Substitutions in a nanobody modeled against ribosomal protein L7ae

The target, 50S ribosomal protein L7ae from Bacillota: MNKEVQLLQLAIKAGKTVSGDRLIPAIQSQTVCLVLMNRTCGNNRKKKLRNKCAFYQIPLIEWDASLFDQISWKVINAYGITDDSFAQAFMKERTGDVDGI

The starting binder, a 126-residue nanobody: QVQLQESGGGLVAAGGSLRLSCAASGNTFSLQTMGWYRQAPGKERELVASIFDDGGTDYADSVKGRFTISRDNAKNTVYLAMASLKPEDTAVYYCAASPFGGLAVRGPRPGFGYYWGQGTQVTVSS

Computed backbone of the complex, before any changes:
């Protein structure tokens, strides 16, 4: 199983995510440490999330839809990680993969 | 490690054009976003343009319509075509690359750093 998928599943189970209508407000209030976004969400939503993350200095991970399908049967196109330890774990997977190569 | 090498800077008259290049080398897997920052004397560094791995682009308001960012994924190289240059565009231009989707307007938050080039000077004379 993809390690990032496992991390998101754990964050969801721990109650350390935000999604839906609460996501943008949480980005703006700096309670979100990292965002995961589905590449196939609508262009307006994608542009808005990219712009908000760039302005508020929130790291953004853009996943293929196939990874999101492993998370939930419901169509949820983005998650905000609200816990810094989980966000650092995602950072380690993306930069720590340098050690694995 | 990823290394970024800029080229293409120089002196140009107002109204002129330049094309900056930034080649990424080393462990360049999964760089999702590349782009350009600039820093003029006495000013804070600002994001100029970014390009995502799907070809999406974003520009600072001050350069829209004059600058075009493009990317050659096979070469891991990003380009900044600058046209209609103004003296206000005079700055050191820095290439940046991120494993994340996007570049922050004011640079990365601590702990989520980017890869940076050493900078290339662009000087626009009146």
């Amino acid at each position: 199983m993809n390690k990032e998928v496992q991390l998101l599943q754990l964050a969801i189970k721990a109650g350390k995510t935000v999604s839906g209508d609460r996501l943008i407000p949480a980005i703006q209030s700096q309670t979100v440490c990292l965002v995961l976004m589905n590449r196939t969400c609508g262009n307006n939503r994608k542009k808005k999330l990219r712009n908000k993350c760039a302005f508020y200095q929130i790291p953004l991970i853009e996943w293929d839809a196939s990874l999101f399908d492993q998370i939930s049967w419901k169509v949820i196109n983005a998650y905000g990680i609200t816990d810094d330890s989980f966000a650092q774990a995602f950072m380690k997977e993306r930069t720590g993969d340098v050690d694995g190569i | 490690q990823v290394q970024l090498q800029e080229s293409g800077g120089g002196l140009v008259a107002a109204g002129g054009s330049l094309r900056l290049s930034c080649a990424a080398s080393g462990n360049t897997f999964s760089l999702q976003t590349m782009g350009w920052y600039r820093q003029a004397p006495g000013k804070e560094r600002e994001l100029v343009a970014s390009i995502f791995d799907d070809g999406g682009t974003d520009y600072a308001d001050s350069v829209k319509g004059r600058f075009t960012i493009s990317r050659d994924n096979a070469k891991n190289t990003v380009y900044l075509a600058m046209a209609s240059l103004k003296p206000e565009d005079t700055a050191v231009y820095y290439c940046a690359a991120s494993p994340f989707g996007g570049l922050a307007v004011r640079g990365p938050r601590p702990g989520f750093g980017y890869y940076w080039g050493q900078g290339t000077q662009v000087t626009v004379s009146s």

Residues are numbered sequentially along each chain, not by an antibody scheme. All complexes described here were modeled, and all binding outcomes are predictions from those models, not measurements.

The site on the target comprised a helix carrying Lys46, Arg50 and Ala54, a loop and strand running from Gln57 to Glu62, a second helix around Met91, and the loop residue Arg39. The starting nanobody, which served as the first lead, faced the basic residues with CDR2 and laid CDR3 along the loop and strand toward Met91. Each variant was built on the current lead and compared with it.

1. The short version for D53N with G101R: much worse predicted binding. In the lead, CDR2 Asp53 formed a salt bridge with target Arg39, and CDR3 Gly101 made a backbone hydrogen bond with target Leu60. The variant had no reliable pose. Asparagine removed a charge, and arginine may have crowded a close backbone approach, but the two effects could not be separated.

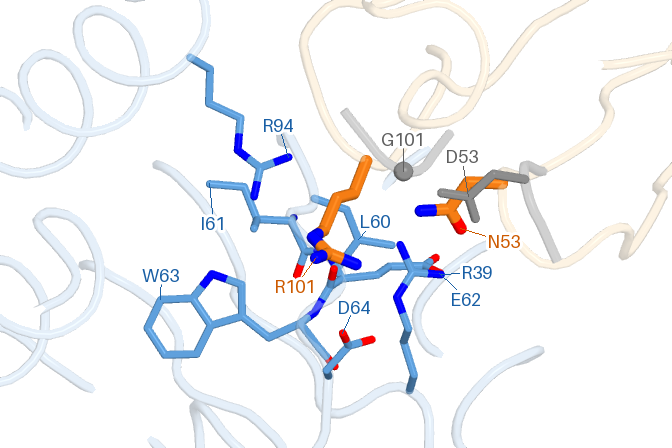
G101R and D53N laid onto the lead's pose near target Arg39, Leu60 and Glu62, with old side chains gray, new ones orange and target residues blue. These views use one predicted model apiece and draw its polar contacts as dashes; the text follows the consensus of the predictions, so the two can differ.

2. Binding-wise, the D53L and A104Y variant was predicted to be about unchanged, so the lead was kept. Binder Leu53 gave up the salt bridge and only grazed target Arg39. In CDR3, Tyr104 kept alanine's contact with target Gln57 and also reached Ile58. Either the extra packing offset the lost charge pair, or neither mattered much.

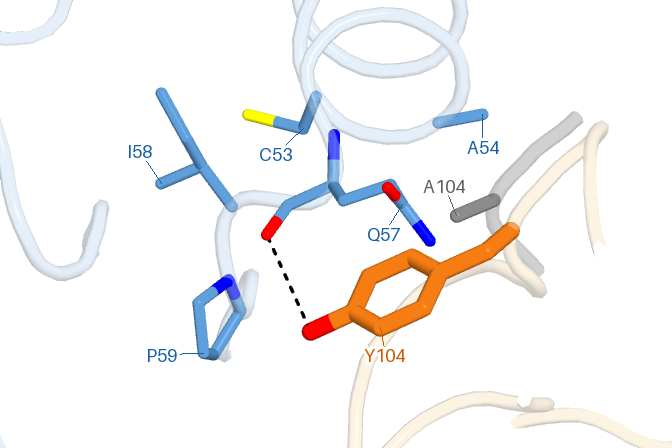
A104Y beside target Gln57 and Ile58.

3. Computed for D54N, G56I and G101R: far weaker binding, with no dependable pose. CDR2 Asp54 had paired with target Lys46 and Arg50, which a neutral asparagine cannot do in the same way, while nearby Gly56 had only brushed Arg50. Arginine at binder position 101 was again a suspect.

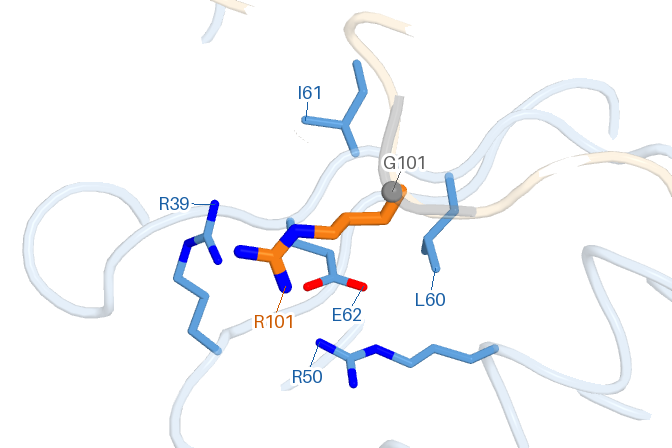
G101R laid onto the lead's pose near target Leu60, Ile61 and Glu62.

4. For D53S, D54F and R109K, the prediction was much worse binding. The two CDR2 substitutions stripped away the acids that had met target Arg39, Lys46 and Arg50. CDR3 Arg109 had hydrogen-bonded to the backbone of target Cys33 and lain against Gln57 and Pro59, and lysine keeps its charge but lacks its flat guanidinium group. The model settled on no clear pose.

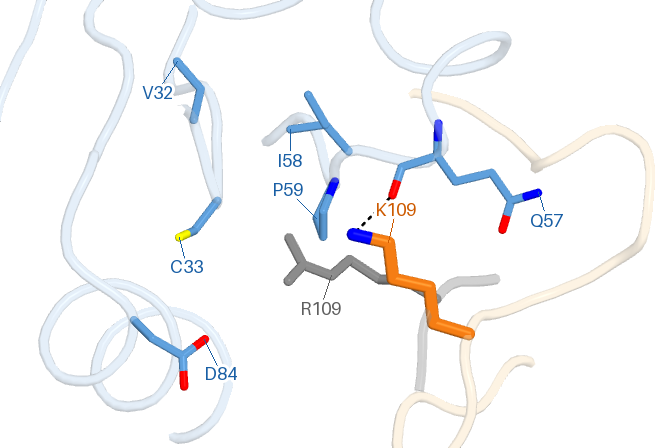
R109K near target Cys33, Gln57 and Pro59.

5. The F100L, V105R and G111N variant had improved predicted binding and became the current lead. All three substitutions lay in CDR3, and the pose shifted. Phe100 had touched target residues 59 to 61, Met91 and Arg94, whereas the smaller Leu100 settled against Met91 and Thr95. Arg105 kept valine's backbone hydrogen bond to target Ala54, and its longer side chain added a hydrogen bond to Asn51 and packing on Phe55. Asn111 made no lasting contact. Binder Asp54 also escaped the like charge of target Glu62, so the gain may have come from the new fit as a whole.

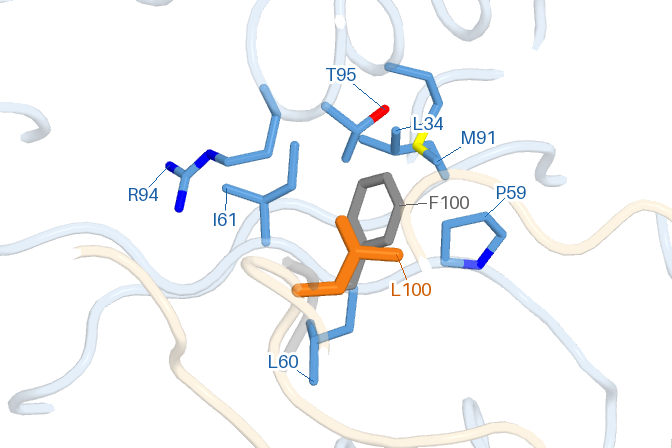
F100L among target Pro59, Met91 and Thr95.

6. Computed for N27R, G101N and G113Y: far weaker binding and no trustworthy pose. CDR1 Asn27 had made no stable contact, and CDR3 Gly113 had lightly touched target Met91, Thr95 and Val98. Even a modest side chain at binder position 101 may have disturbed the pairing with target Leu60, although the bulky tyrosine was another possible cause.

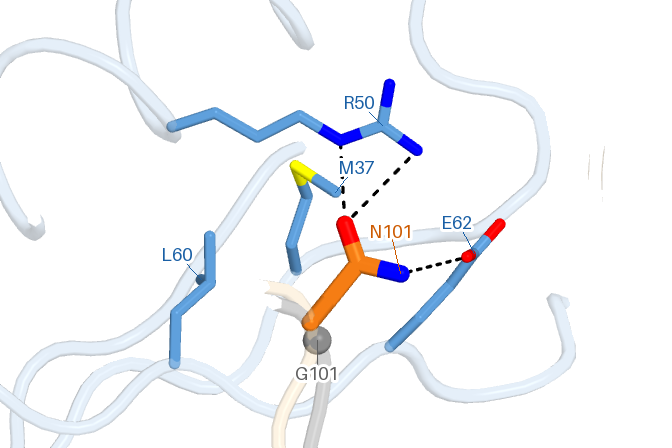
G101N near target Leu60 and Glu62.

7. The short version for L100Y, G101D and Y115S, all in CDR3: much worse predicted binding. Leu100 had rested on target Met91 and Thr95, and Tyr115 on Val98, a contact serine is probably too short to keep. No convincing pose emerged. Arginine, asparagine and aspartate had now all replaced binder Gly101 in poorly faring variants, suggesting a limit on space more than on charge.

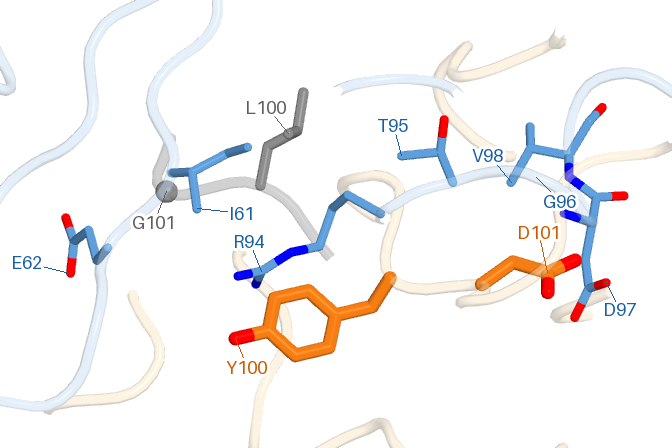
L100Y and G101D laid onto the lead's pose near target Ile61, Glu62 and Thr95.

8. Binding-wise, the F52L, P99N and R109S variant was predicted to be severely impaired. CDR2 Phe52 had lain against target Arg50 and Glu62. In CDR3, Pro99 had contacted target Arg94 and Thr95, and Arg109 had rested on Gln57. Losing an aromatic face, a rigid ring and a long side chain together plausibly loosened both loops, but the pose was too uncertain to tell.

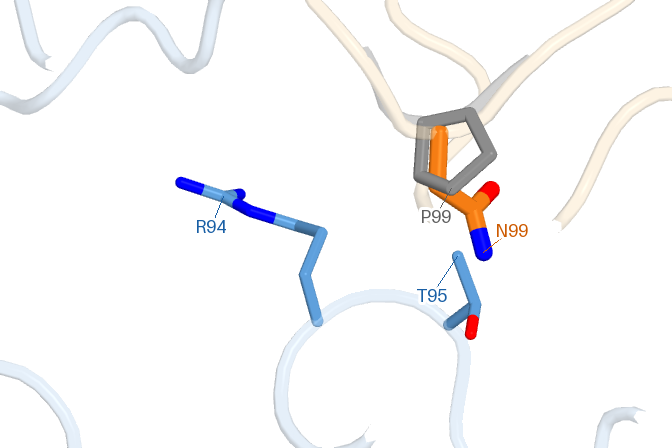
P99N beside target Arg94 and Thr95.

9. Computed for Q32K and F52Y: far weaker binding, without a reliable pose. CDR1 Gln32 had hydrogen-bonded to the backbone of target Glu62. Lysine brought a positive charge toward target Arg39, which may have repelled it. Tyrosine added only a hydroxyl to the ring facing target Arg50, making it the milder change chemically.

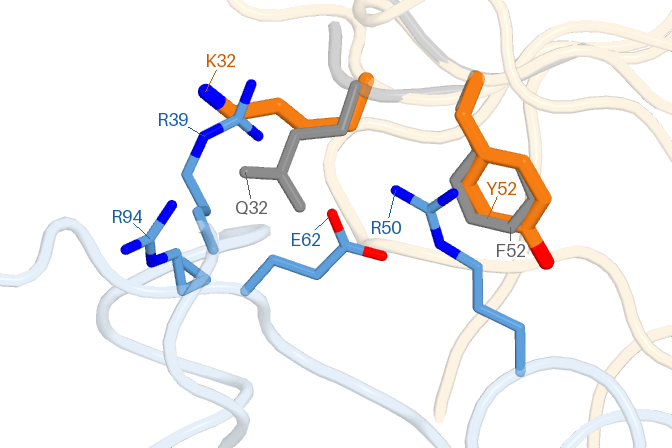
Q32K and F52Y near target Arg39, Arg50 and Glu62.

10. The CDR3 pair F112S and Y114L gave much worse predicted binding. Phe112 had packed against target Pro59, but serine merely skimmed Met91 and Thr95. Leu114 lost tyrosine's faint contacts with target Val98 and Ile101. The missing ring over Pro59 seemed the likelier cause, since aromatic faces pack well on proline.

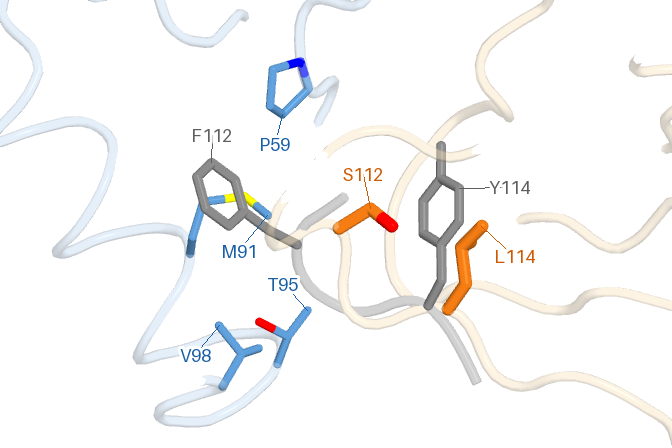
F112S and Y114L near target Pro59, Met91, Thr95 and Val98.

11. Binding-wise, the P99W, F112I and G113R variant was predicted to be greatly impaired, and its pose was unresolved. Within CDR3, it removed the ring on target Pro59 and put two large side chains where proline and glycine had faced the helix around Thr95. Crowding there was a reasonable but unproven explanation.

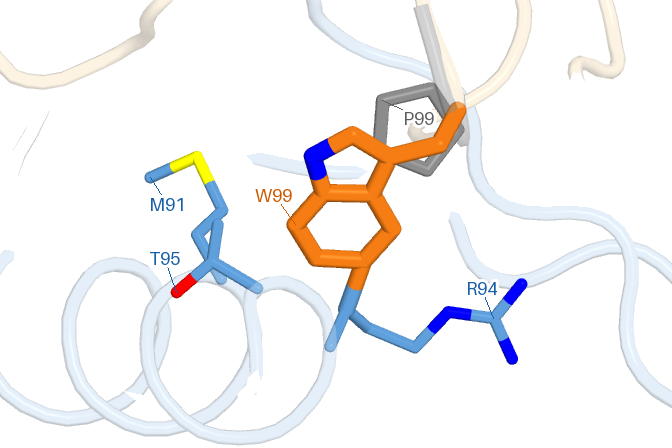
P99W near target Met91, Arg94 and Thr95.

12. Computed for D53V, L103A and Y114R: far weaker binding, with no clear pose. Valine removed the CDR2 salt bridge to target Arg39, though the second variant had absorbed a similar loss. CDR3 Leu103 had only just reached target Ala54, and Tyr114 had only just reached Val98 and Ile101. These contacts did not explain so large a drop.

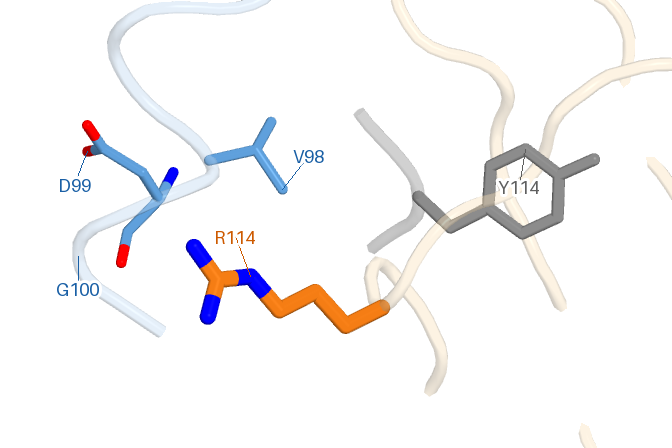
Y114R laid onto the lead's pose near target Val98, Asp99 and Gly100.

13. The short version for D53F, P99I and G113V: much worse predicted binding. The acid facing target Arg39 was lost again, and two β-branched residues entered CDR3 opposite target Thr95. Proline and glycine support backbone shapes that such residues adopt less readily, so the loop may have been distorted. No dependable pose was available to check this.

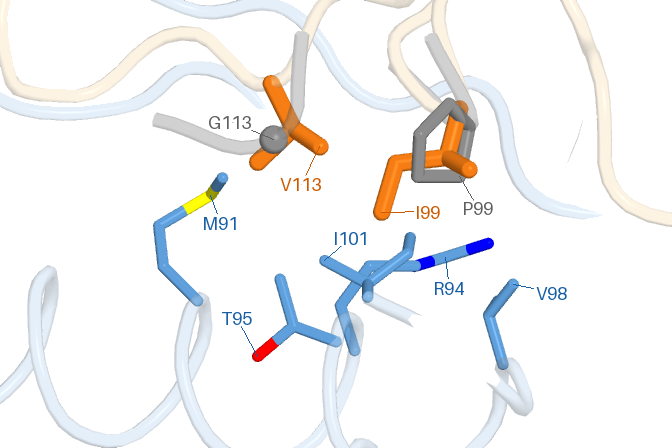
P99I and G113V near target Met91, Arg94, Thr95 and Val98.

14. The Q32E, F52Y and G102V variant was predicted to bind better and became the current lead. Glu32 formed a salt bridge with target Arg39, despite lying near the like charge of Glu62, while binder Asp53 lost its own bridge to Arg39. Tyr52 stayed on target Arg50. CDR3 Gly102 had made no steady contact, but valine packed against target Arg50, Ala54 and Leu60, apparently filling a gap between helix and strand. Binder Asp58 also gained a salt bridge with target Lys47. The tolerance of F52Y here pointed to Q32K as the likelier problem in the ninth variant.

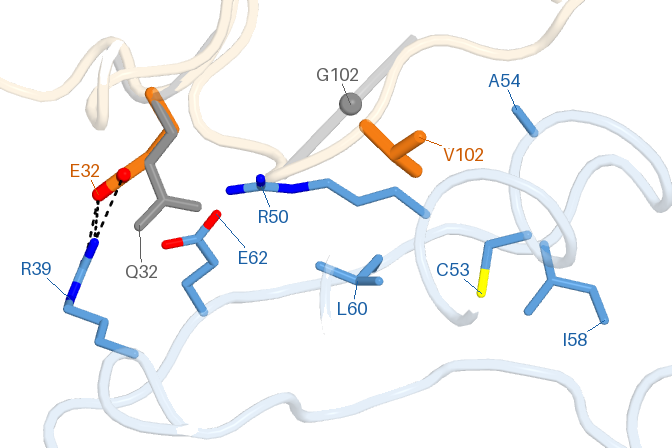
Q32E and G102V with target Arg39, Arg50, Ala54, Leu60 and Glu62.

15. Computed for P99E and R105N in CDR3: weaker binding. Glu99 kept proline's contact with target Thr95 but not with Val98, and binder Leu100 slipped off Thr95. Asn105 preserved the contacts with target Ala54 and Phe55, and both it and binder Arg106 gained hydrogen bonds involving target Gln57. These additions evidently did not compensate, perhaps because proline had helped hold the loop against the helix.

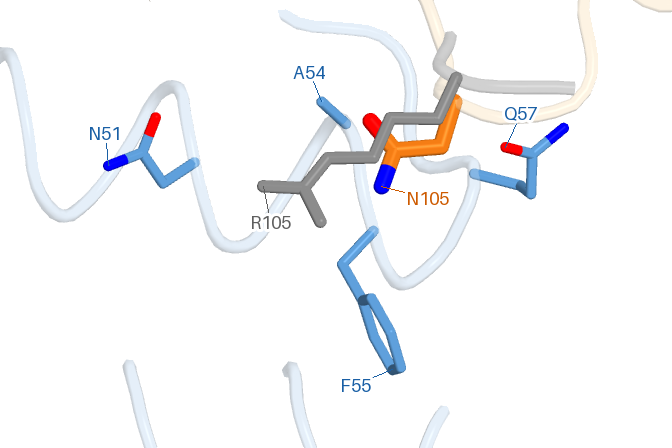
R105N beside target Asn51, Ala54, Phe55 and Gln57.

16. For Y52I, P110D and Y115I, the prediction was much worse binding, with no credible pose. Isoleucines replaced the CDR2 ring on target Arg50 and the CDR3 ring on Val98. Binder Pro110 had no steady contact but may have shaped CDR3. As with Leu52 earlier, an aliphatic side chain may have been a poor partner for arginine, which stacks well on aromatic rings.

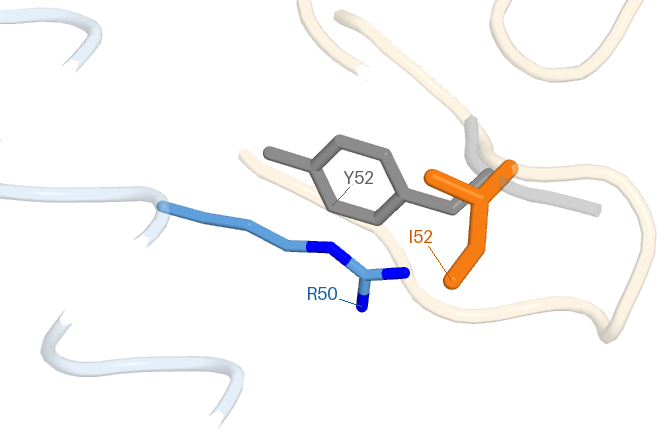
Y52I laid onto the lead's pose next to target Arg50.

17. Binding-wise, the D58G, V102L and N111K variant was predicted to be severely impaired and could not be placed with confidence. Glycine removed the CDR2 salt bridge to target Lys47. In CDR3, leucine may have overfilled the space valine occupied among target Arg50, Ala54 and Leu60, while Asn111 had only brushed target Ile101.

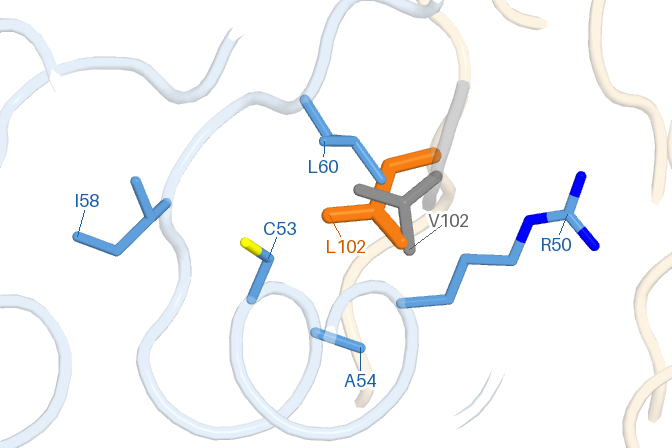
V102L among target Arg50, Ala54 and Leu60.

18. Computed for D53E and G113L: tighter binding, and both were carried forward. CDR2 Glu53 only grazed target Arg39, where aspartate no longer made a steady contact. CDR3 Leu113 packed on target Met91 and Thr95, a surface glycine had left largely uncovered, although binder Leu100 lost its contact with Thr95. Binder Phe112 gained packing on target Gln57 and Ile58, and Arg106 gained a backbone hydrogen bond to Gln57. The leucine was the more plausible contributor. Tyrosine, arginine and valine at this position had appeared in much poorer variants, but with different partners and on an earlier lead.

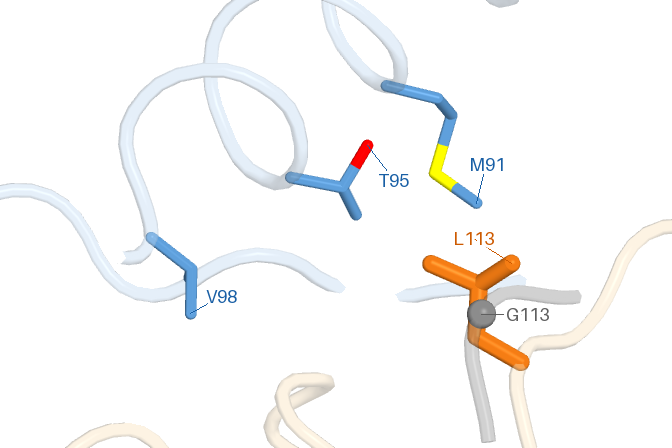
G113L against target Met91, Thr95 and Val98.

This last variant was the best design overall, with a confidently modeled interface and far better predicted binding than the start. It carried Q32E, F52Y, D53E, F100L, G102V, V105R, G111N and G113L.

Final sequence: QVQLQESGGGLVAAGGSLRLSCAASGNTFSLETMGWYRQAPGKERELVASIYEDGGTDYADSVKGRFTISRDNAKNTVYLAMASLKPEDTAVYYCAASPLGVLARRGPRPNFLYYWGQGTQVTVSS

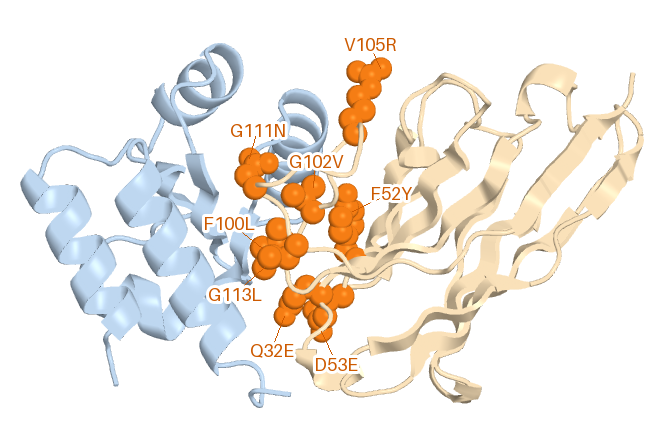
The final complex, with the target pale blue, the binder pale orange and side chains that differ from the start shown as orange spheres.

Because substitutions always came in groups, the preferences of this target are inferences. The predictions favor acidic binder residues facing its basic patch: Glu32 for target Arg39, Asp54 for Lys46 and Arg50, and Asp58 for Lys47, together with an aromatic ring at binder position 52 on Arg50. Position 53 could give up its salt bridge.

In CDR3, the predictions favor Gly101 paired with the backbone of target Leu60, a compact Val102 between helix and strand, and Arg105 against Ala54 and Phe55. They also favor Arg109 on target Gln57, Phe112 over Pro59, and leucines at binder positions 100 and 113 covering Met91. They argue against adding a side chain at binder position 101, placing a positive charge at 32, neutralizing Asp54, replacing Pro99, or removing the aromatic rings at 52 and 112.